User: The target is a barstar family protein from Asaia: MSGIFELGSKEIPNNRESVVYYVPTGISGLEDFFNIFRTLLNFPSYFGFNWNAFDECITDLDWITYYEVWIVFSDTPNISERDLKILNNIMIDAVDHWSRTKEKNLSVVAPHGFLGAGITTK

The starting design is a 63-residue minibinder: SILDALEEVAERFFKAGQYVKYSLVMHVVYKGEHGYLSEEELKAEHKKFLAEVEAVEAELAAQ

This is the structural model for those sequences.
């Protein structure tokens, strides 16, 4: 099941049906963020280093052959508040997309408060 | 500790721009922390990744 989870709240898979991407800590600046994600998740070579391109890639994931995809953030990227808000919206929308289509299972692990992780709603 | 040594290798991969290898090593660290790998298995992973990161660093130094 696709979702956003707080660090330590869910066991990270150790099996052949999943791929787990550990995002490096200490990312500083938006270009660094895009380059690390492009390289780590192997985004298509025409990736344009902007939020629209990032959104398209994270909603596509067609080049990743695993059904179950995990992205693990051990800290919050050091990018602007405006860019964090955009990232938050994109990741929430991507998780929702995969929850509805069920063509892949996207799980994102994040520190408390990042991407809404650990925030309980009634 | 062997987990500390593995984390050092992950940082070397990161500095070398090898983000996929960074991620693989950190997953091994996670497994060691949670009891999925024995100390012998962790030492084997460390030896393997250490050789790989040394090779990458040597390639970068030759450029």
């Amino acid at each position: 099941m696709s979702g956003i989870f707080e660090l330590g709240s869910k066991e990270i898979p150790n099996n052949r049906e999943s791929v787990v991407y550990y995002v490096p800590t200490g990312i500083s600046g938006l270009e660094d963020f895009f380059n690390i994600f492009r390289t780590l998740l192997n985004f298509p070579s025409y990736f344009g280093f902007n939020w629209n391109a990032f959104d398209e890639c994270i909603t596509d994931l067609d080049w990743i052959t695993y059904y179950e995809v995990w992205i693990v953030f051990s800290d919050t990227p050091n990018i602007s508040e405006r860019d964090l808000k955009i990232l938050n919206n994109i990741m929430i929308d991507a998780v929702d997309h995969w929850s509805r289509t069920k063509e892949k299972n996207l799980s994102v692990v994040a520190p408390h408060g990042f991407l809404g992780a650990g925030i309980t709603t009634k | 500790s062997i987990l500390d040594a593995l984390e050092e290798v992950a940082e070397r991969f990161f500095k070398a721009g090898q983000y996929v290898k960074y991620s693989l090593v950190m997953h091994v660290v996670y497994k060691g922390e949670h009891g999925y790998l024995s100390e012998e298995e962790l030492k084997a992973e460390h030896k393997k990744f250490l050789a790989e990161v040394e090779a990458v660093e040597a390639e970068l130094a030759a450029q």

Where do the two meet?

Reply: The site on the target spans strand residues V20 to Y22, loop residues K10 to I12, N14 and V23 to T25, and helical residues D32, N35, I36, T39 and L40. The binder meets it mainly through Y19, Y22, S23, M26, H27, Y30 and K31 of its second helix, flanked by F14 in the first helix and Y36 in a loop.

All structures and binding effects here are model predictions, so experiments might show something different. Each step is compared with the template, the leading design at that point, which stays in place until a variant beats it.

User: Describe the change in predicted affinity resulting from H27Q.

Reply: Predicted affinity falls sharply. The binder's H27 hydrogen-bonds to the backbone of target P13 and rests against target V20 and Y22. With glutamine, a flexible amide replacing the ring, no reliable bound arrangement emerges, so the cause is unclear. The starting design remains the template.

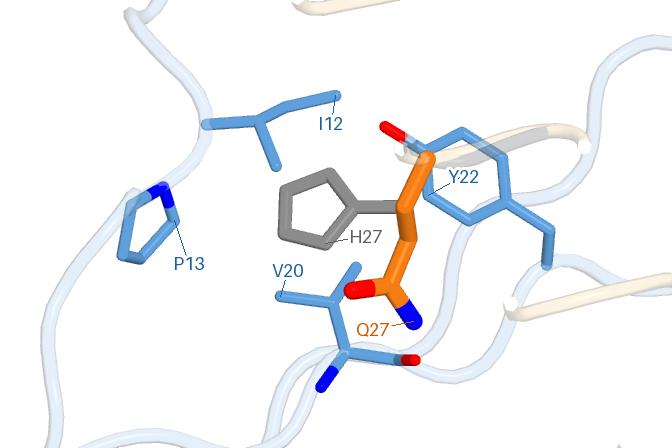
H27Q overlaid on the earlier design's pose, with the old side chain gray, the new one orange and target I12, P13, V20 and Y22 blue. Here and below, any dashes link polar atoms that lie close in one sampled model; the text counts only contacts that most of the models share.

User: What happens to binding of the target when the binder carries Y19W?

Reply: Binding probably deteriorates a great deal. The binder's Y19 lies against I36 and T39 on a target helix, and the tryptophan variant cannot be placed with confidence. Its larger double ring may fit that surface poorly.

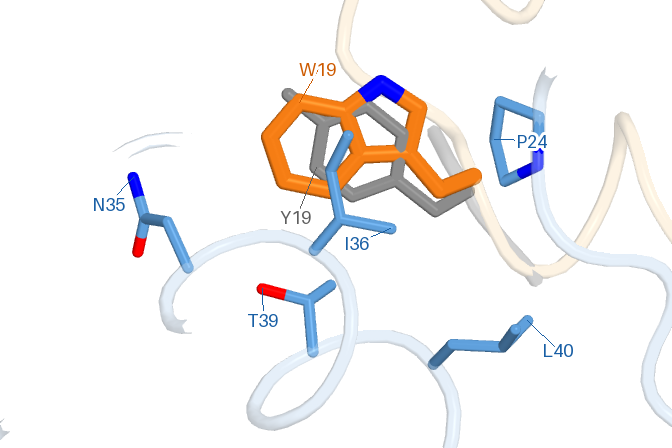
Y19W beside target P24, N35, I36, T39 and L40.

User: Does E7R improve binding, or is it a liability?

Reply: It is predicted to improve binding, and E7R enters the template. Position 7, in the binder's first helix, has no lasting contact with the target as either glutamate or arginine, so contacts don't explain the gain. Reversing the charge might act through long-range electrostatics or the binder's own fold.

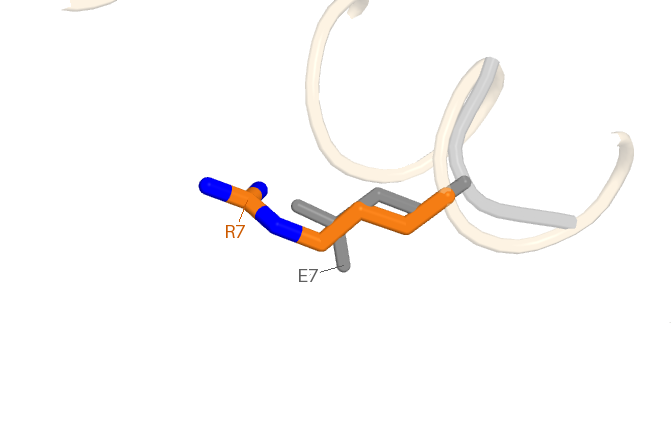
E7R, with no target residue near enough to draw.

User: Identify the impact of H46Y on the binding strength of this binder.

Reply: Computed binding strength is essentially unaffected. Position 46 sits in the binder's third helix, and neither ring engages the target consistently. The template keeps its histidine.

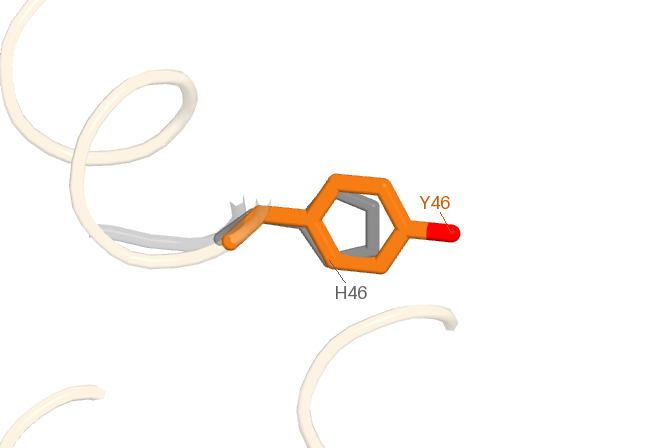
H46Y, with no target residue within drawing range.

User: How would H27Q change the binder's engagement with the target now that R7 is present?

Reply: It greatly weakens modelled engagement again, though this time there is a pose to inspect. The glutamine hydrogen-bonds to the backbone of target V20 and touches target Y22, giving up histidine's bond to the target P13 backbone and its packing against V20. Whether that exchange causes the drop is uncertain.

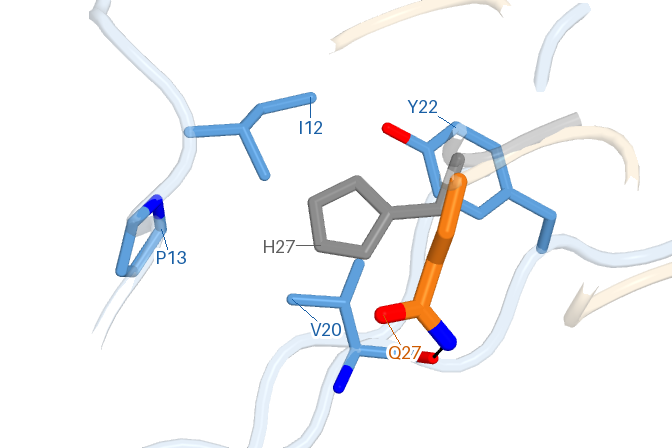
H27Q among target I12, P13, V20 and Y22.

User: What does M26T do to the binder's affinity for the target?

Reply: It lowers predicted affinity steeply, leaving no trustworthy pose. The binder's M26 lays its long, nonpolar side chain against the ring of target Y22. Threonine probably cannot reach as far, and its branched shape is less suited to a helix.

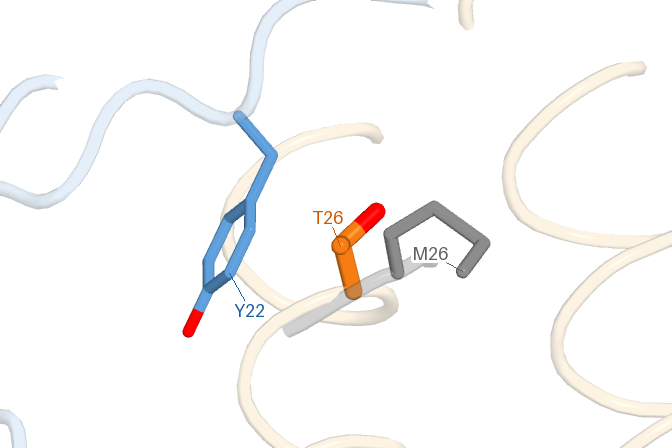
M26T next to target Y22.

User: Describe the change in predicted affinity resulting from Y19L.

Reply: Predicted affinity falls a long way. Leucine is hydrophobic, but it lacks the flat ring that the binder's tyrosine sets against target I36 and T39, and the complex becomes uncertain. Nonpolar character alone seems insufficient here.

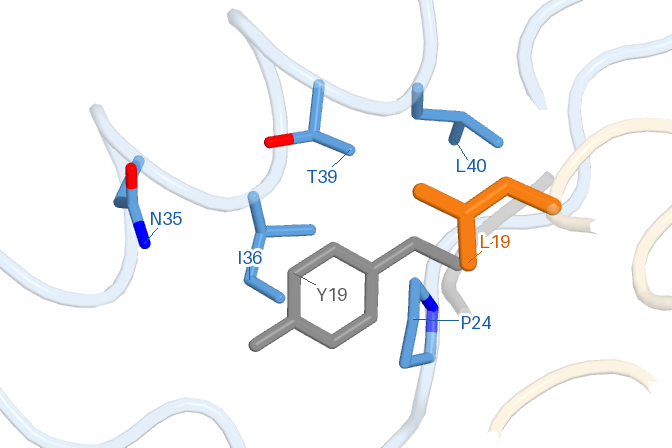
Y19L with target P24, N35, I36, T39 and L40.

User: What happens to binding when the binder carries Y19F?

Reply: Binding probably deteriorates badly. Phenylalanine still touches target T39 but loses target I36, and the binder's H27 loses its bond to the target P13 backbone. Only a hydroxyl is removed, one with no identified hydrogen bond to the target. Together with the tryptophan and leucine results, this suggests that tyrosine's particular length and shape help seat the helix.

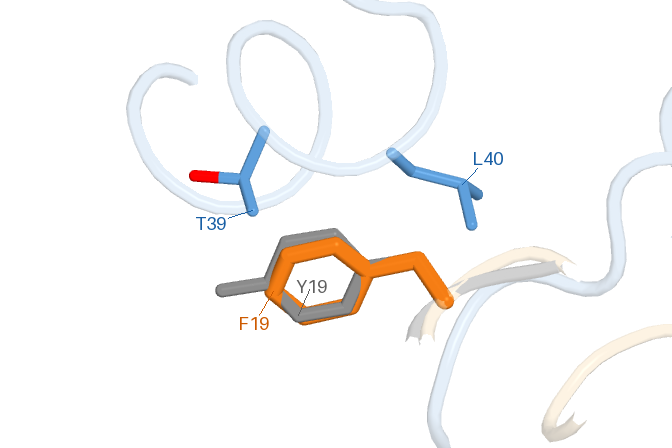
Y19F near target T39 and L40, with the old binder superimposed on the new pose.

User: Does Y30I improve binding, or is it a liability?

Reply: It's a major liability in the predictions, with no dependable placement on the target. The binder's Y30 both leans on target I12 and hydrogen-bonds to its backbone. Isoleucine is shorter and has no polar group, so it probably cannot fill that double role.

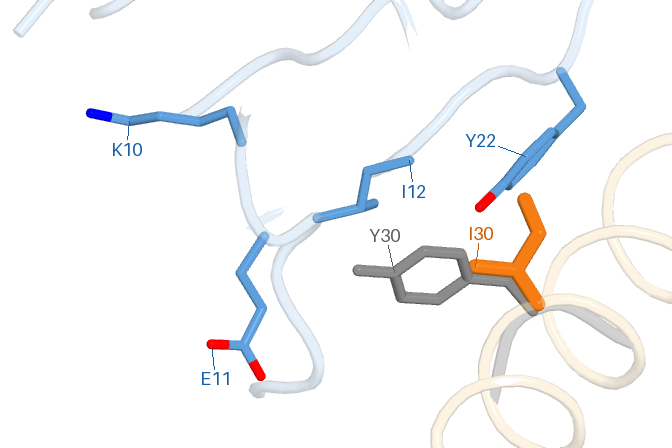
Y30I overlaid on the earlier design's pose, with target K10, E11, I12 and Y22.

User: Identify the impact of Y36F on binding strength.

Reply: Expected binding strength decreases sharply. The binder's loop residue Y36 hydrogen-bonds to target E11, and phenylalanine lacks the hydroxyl for that. No convincing pose emerges, however, so the drop cannot be pinned on that bond.

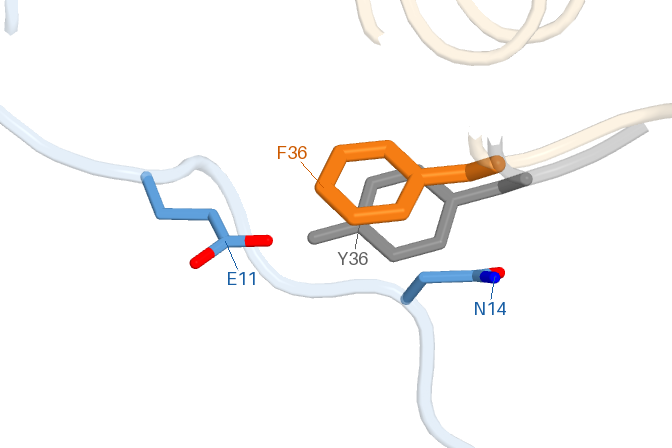
Y36F overlaid on the earlier design's pose, with target E11 and N14.

User: How would F14N change the binder's engagement with the target?

Reply: It strengthens predicted engagement, and F14N joins E7R in the template. The binder's phenylalanine rests on target P24, whereas asparagine hydrogen-bonds to the backbone of target T25. The binder's E11 also gains a bond to T25, its Y19 reaches target P24 and its Y22 reaches target V23, although its H27 lets go of the target P13 backbone. A small polar residue may suit this loop's backbone while letting the tyrosines settle closer.

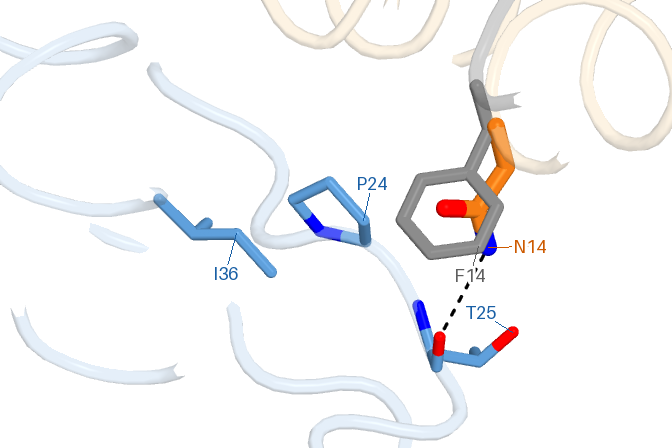
F14N beside target P24, T25 and I36.

User: What does H27N do to the binder's affinity?

Reply: It raises predicted affinity, so H27N is carried forward too. In this template the histidine touches target V20 and Y22 and hydrogen-bonds to the latter. Asparagine stays against target Y22 and bonds to the backbone of V20, a natural strand partner for an amide. Yet glutamine makes the same contacts and fares far worse, so contacts alone don't explain the gain. The shorter side chain or the changed template may matter.

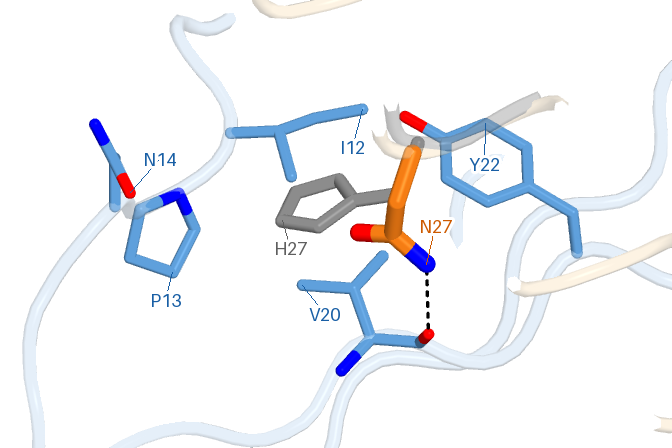
H27N among target I12, P13, N14, V20 and Y22.

User: Describe the change in predicted affinity resulting from Y22L in the binder.

Reply: Predicted affinity falls heavily, and the variant finds no credible pose. The binder's Y22 spreads across target Y22, V23 and P24, where the strand runs into a loop. Aromatic rings pair well with proline, and leucine probably cannot cover the same surface.

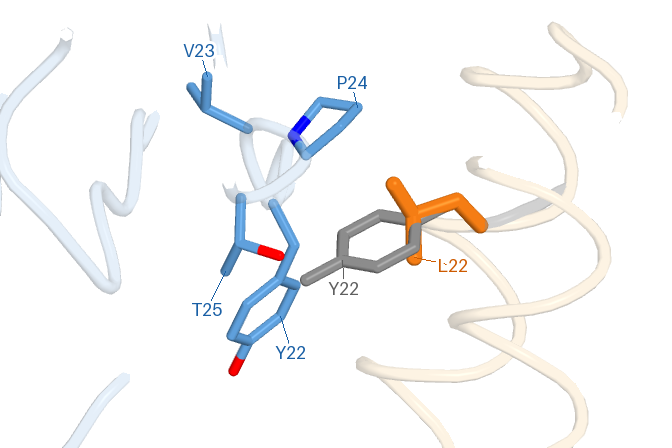
Binder Y22L overlaid on the earlier design's pose, with target Y22, V23, P24 and T25.

User: What happens to binding when the binder carries Y36L?

Reply: Binding probably stays level, and the template keeps tyrosine. By now the binder's Y36 touches target N14 as well as bonding to target E11. Leucine retains the N14 contact without the bond, which therefore looks dispensable here. Phenylalanine's large drop comes on an earlier template, so either side-chain shape or that context could account for the difference.

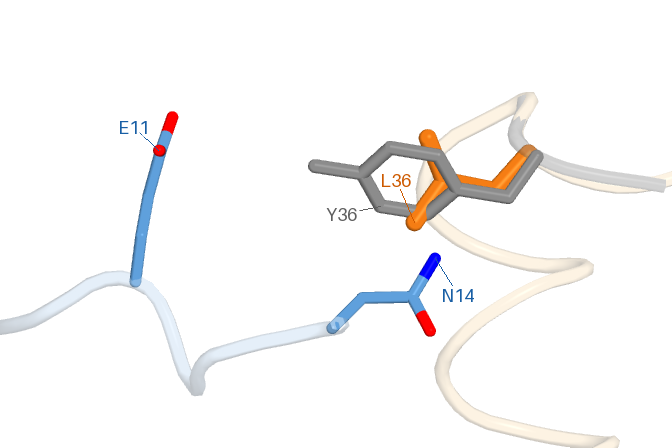
Y36L near target E11 and N14.

User: Does N27R improve binding, or is it a liability?

Reply: Neither; it's predicted to be about neutral, so N27 stays. Arginine gives up asparagine's bond to the target V20 backbone, but bonds to target Y22 and the P13 backbone while lying against V20 and Y22. The richer contacts bring no clear gain, perhaps because ordering a long, flexible side chain has a cost.

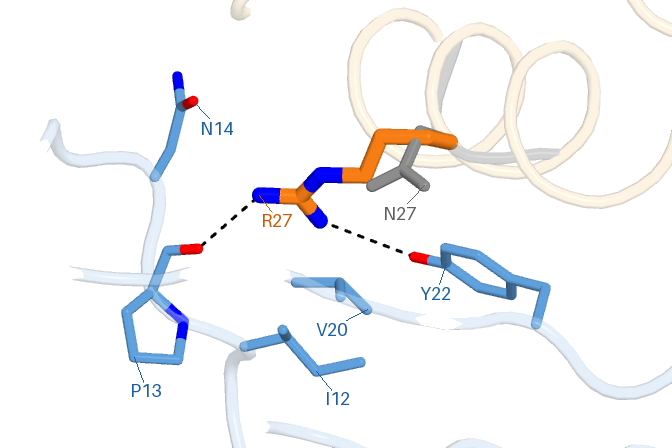
N27R among target I12, P13, N14, V20 and Y22.

User: Identify the impact of M26G on binding strength.

Reply: Modelled binding strength decreases drastically, and the binder's position becomes uncertain. Glycine removes the side chain that meets target Y22 and tends to loosen helices. As with threonine, lost reach, a less stable helix or both could be responsible.

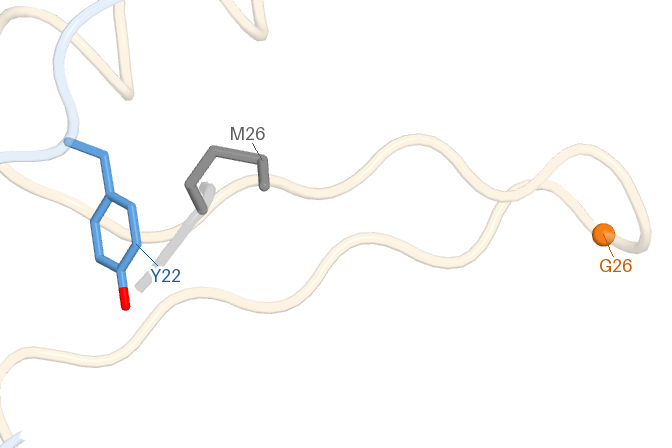
M26G overlaid on the earlier design's pose, with target Y22.

User: How would N27Y change the binder's engagement with the target?

Reply: It leaves predicted engagement roughly unchanged, and the template stands. Tyrosine trades the bond to the target V20 backbone for one to the P13 backbone, and sits against target V20 and Y22. This position evidently has room for a large residue, with alternative backbone partners.

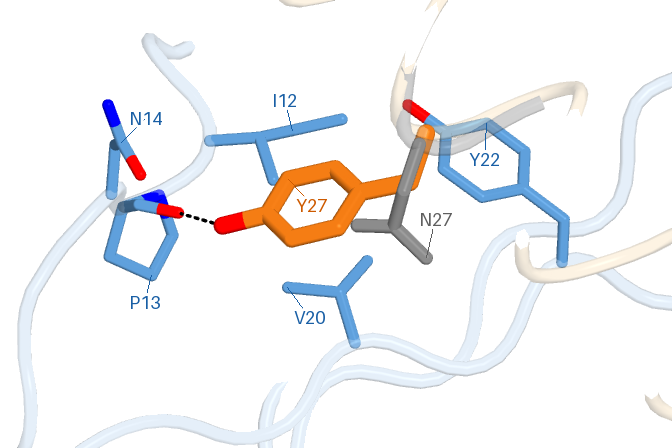
N27Y among target I12, P13, N14, V20 and Y22.

User: What does Y22W in the binder do to its affinity?

Reply: It lowers computed affinity severely, with no reliable complex. Tryptophan is aromatic but may be too broad for tyrosine's place against target Y22, V23 and P24. Since leucine also fares poorly, a close shape match seems to be needed.

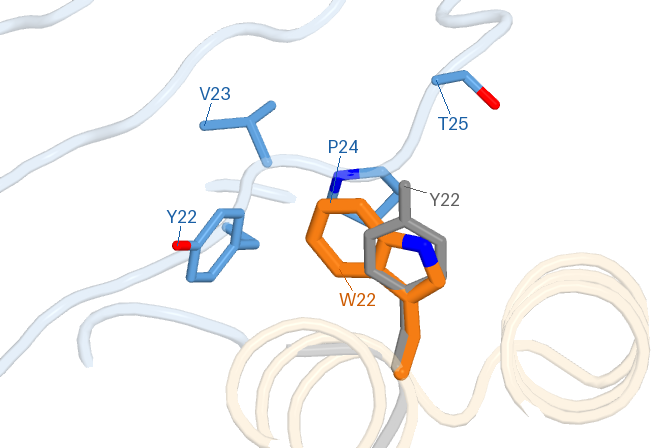
Binder Y22W overlaid on the earlier design's pose, with target Y22, V23, P24 and T25.

User: Which design comes out on top?

Reply: E7R+F14N+H27N, which has a confidently modelled interface and is predicted to bind far better than the starting design.

Its sequence is: SILDALREVAERFNKAGQYVKYSLVMNVVYKGEHGYLSEEELKAEHKKFLAEVEAVEAELAAQ

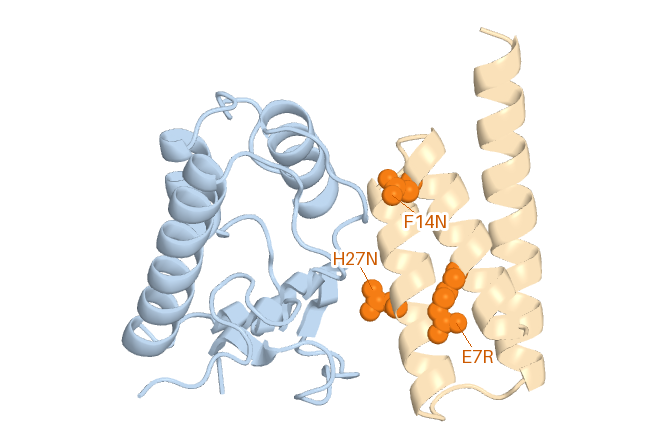
The whole final complex, with the target pale blue, the binder pale orange and the side chains that differ from the start as orange spheres.

User: What does this target want from a binder?

Reply: The predictions favor a helix carrying Y19 against target P24, I36 and T39, Y22 across target Y22 to P24, a long nonpolar M26 against target Y22, and Y30 reaching the backbone of target I12. Every substitution tried at these positions is strongly disfavored.

Around that core, they favor small polar side chains that meet the target's backbone: binder N14 at target T25, supported by binder E11, and binder N27 at target V20. Binder S23 bonds to the backbone of target Y22, though its importance is untested. Arginine or tyrosine serves about as well at binder position 27, as does leucine at 36. Away from the interface, arginine is preferred to glutamate at 7.

The predictions argue against shortening M26, against glutamine at 27 and phenylalanine at 36, at least on the earlier templates, and against treating other aromatic or hydrophobic residues as stand-ins for the core tyrosines.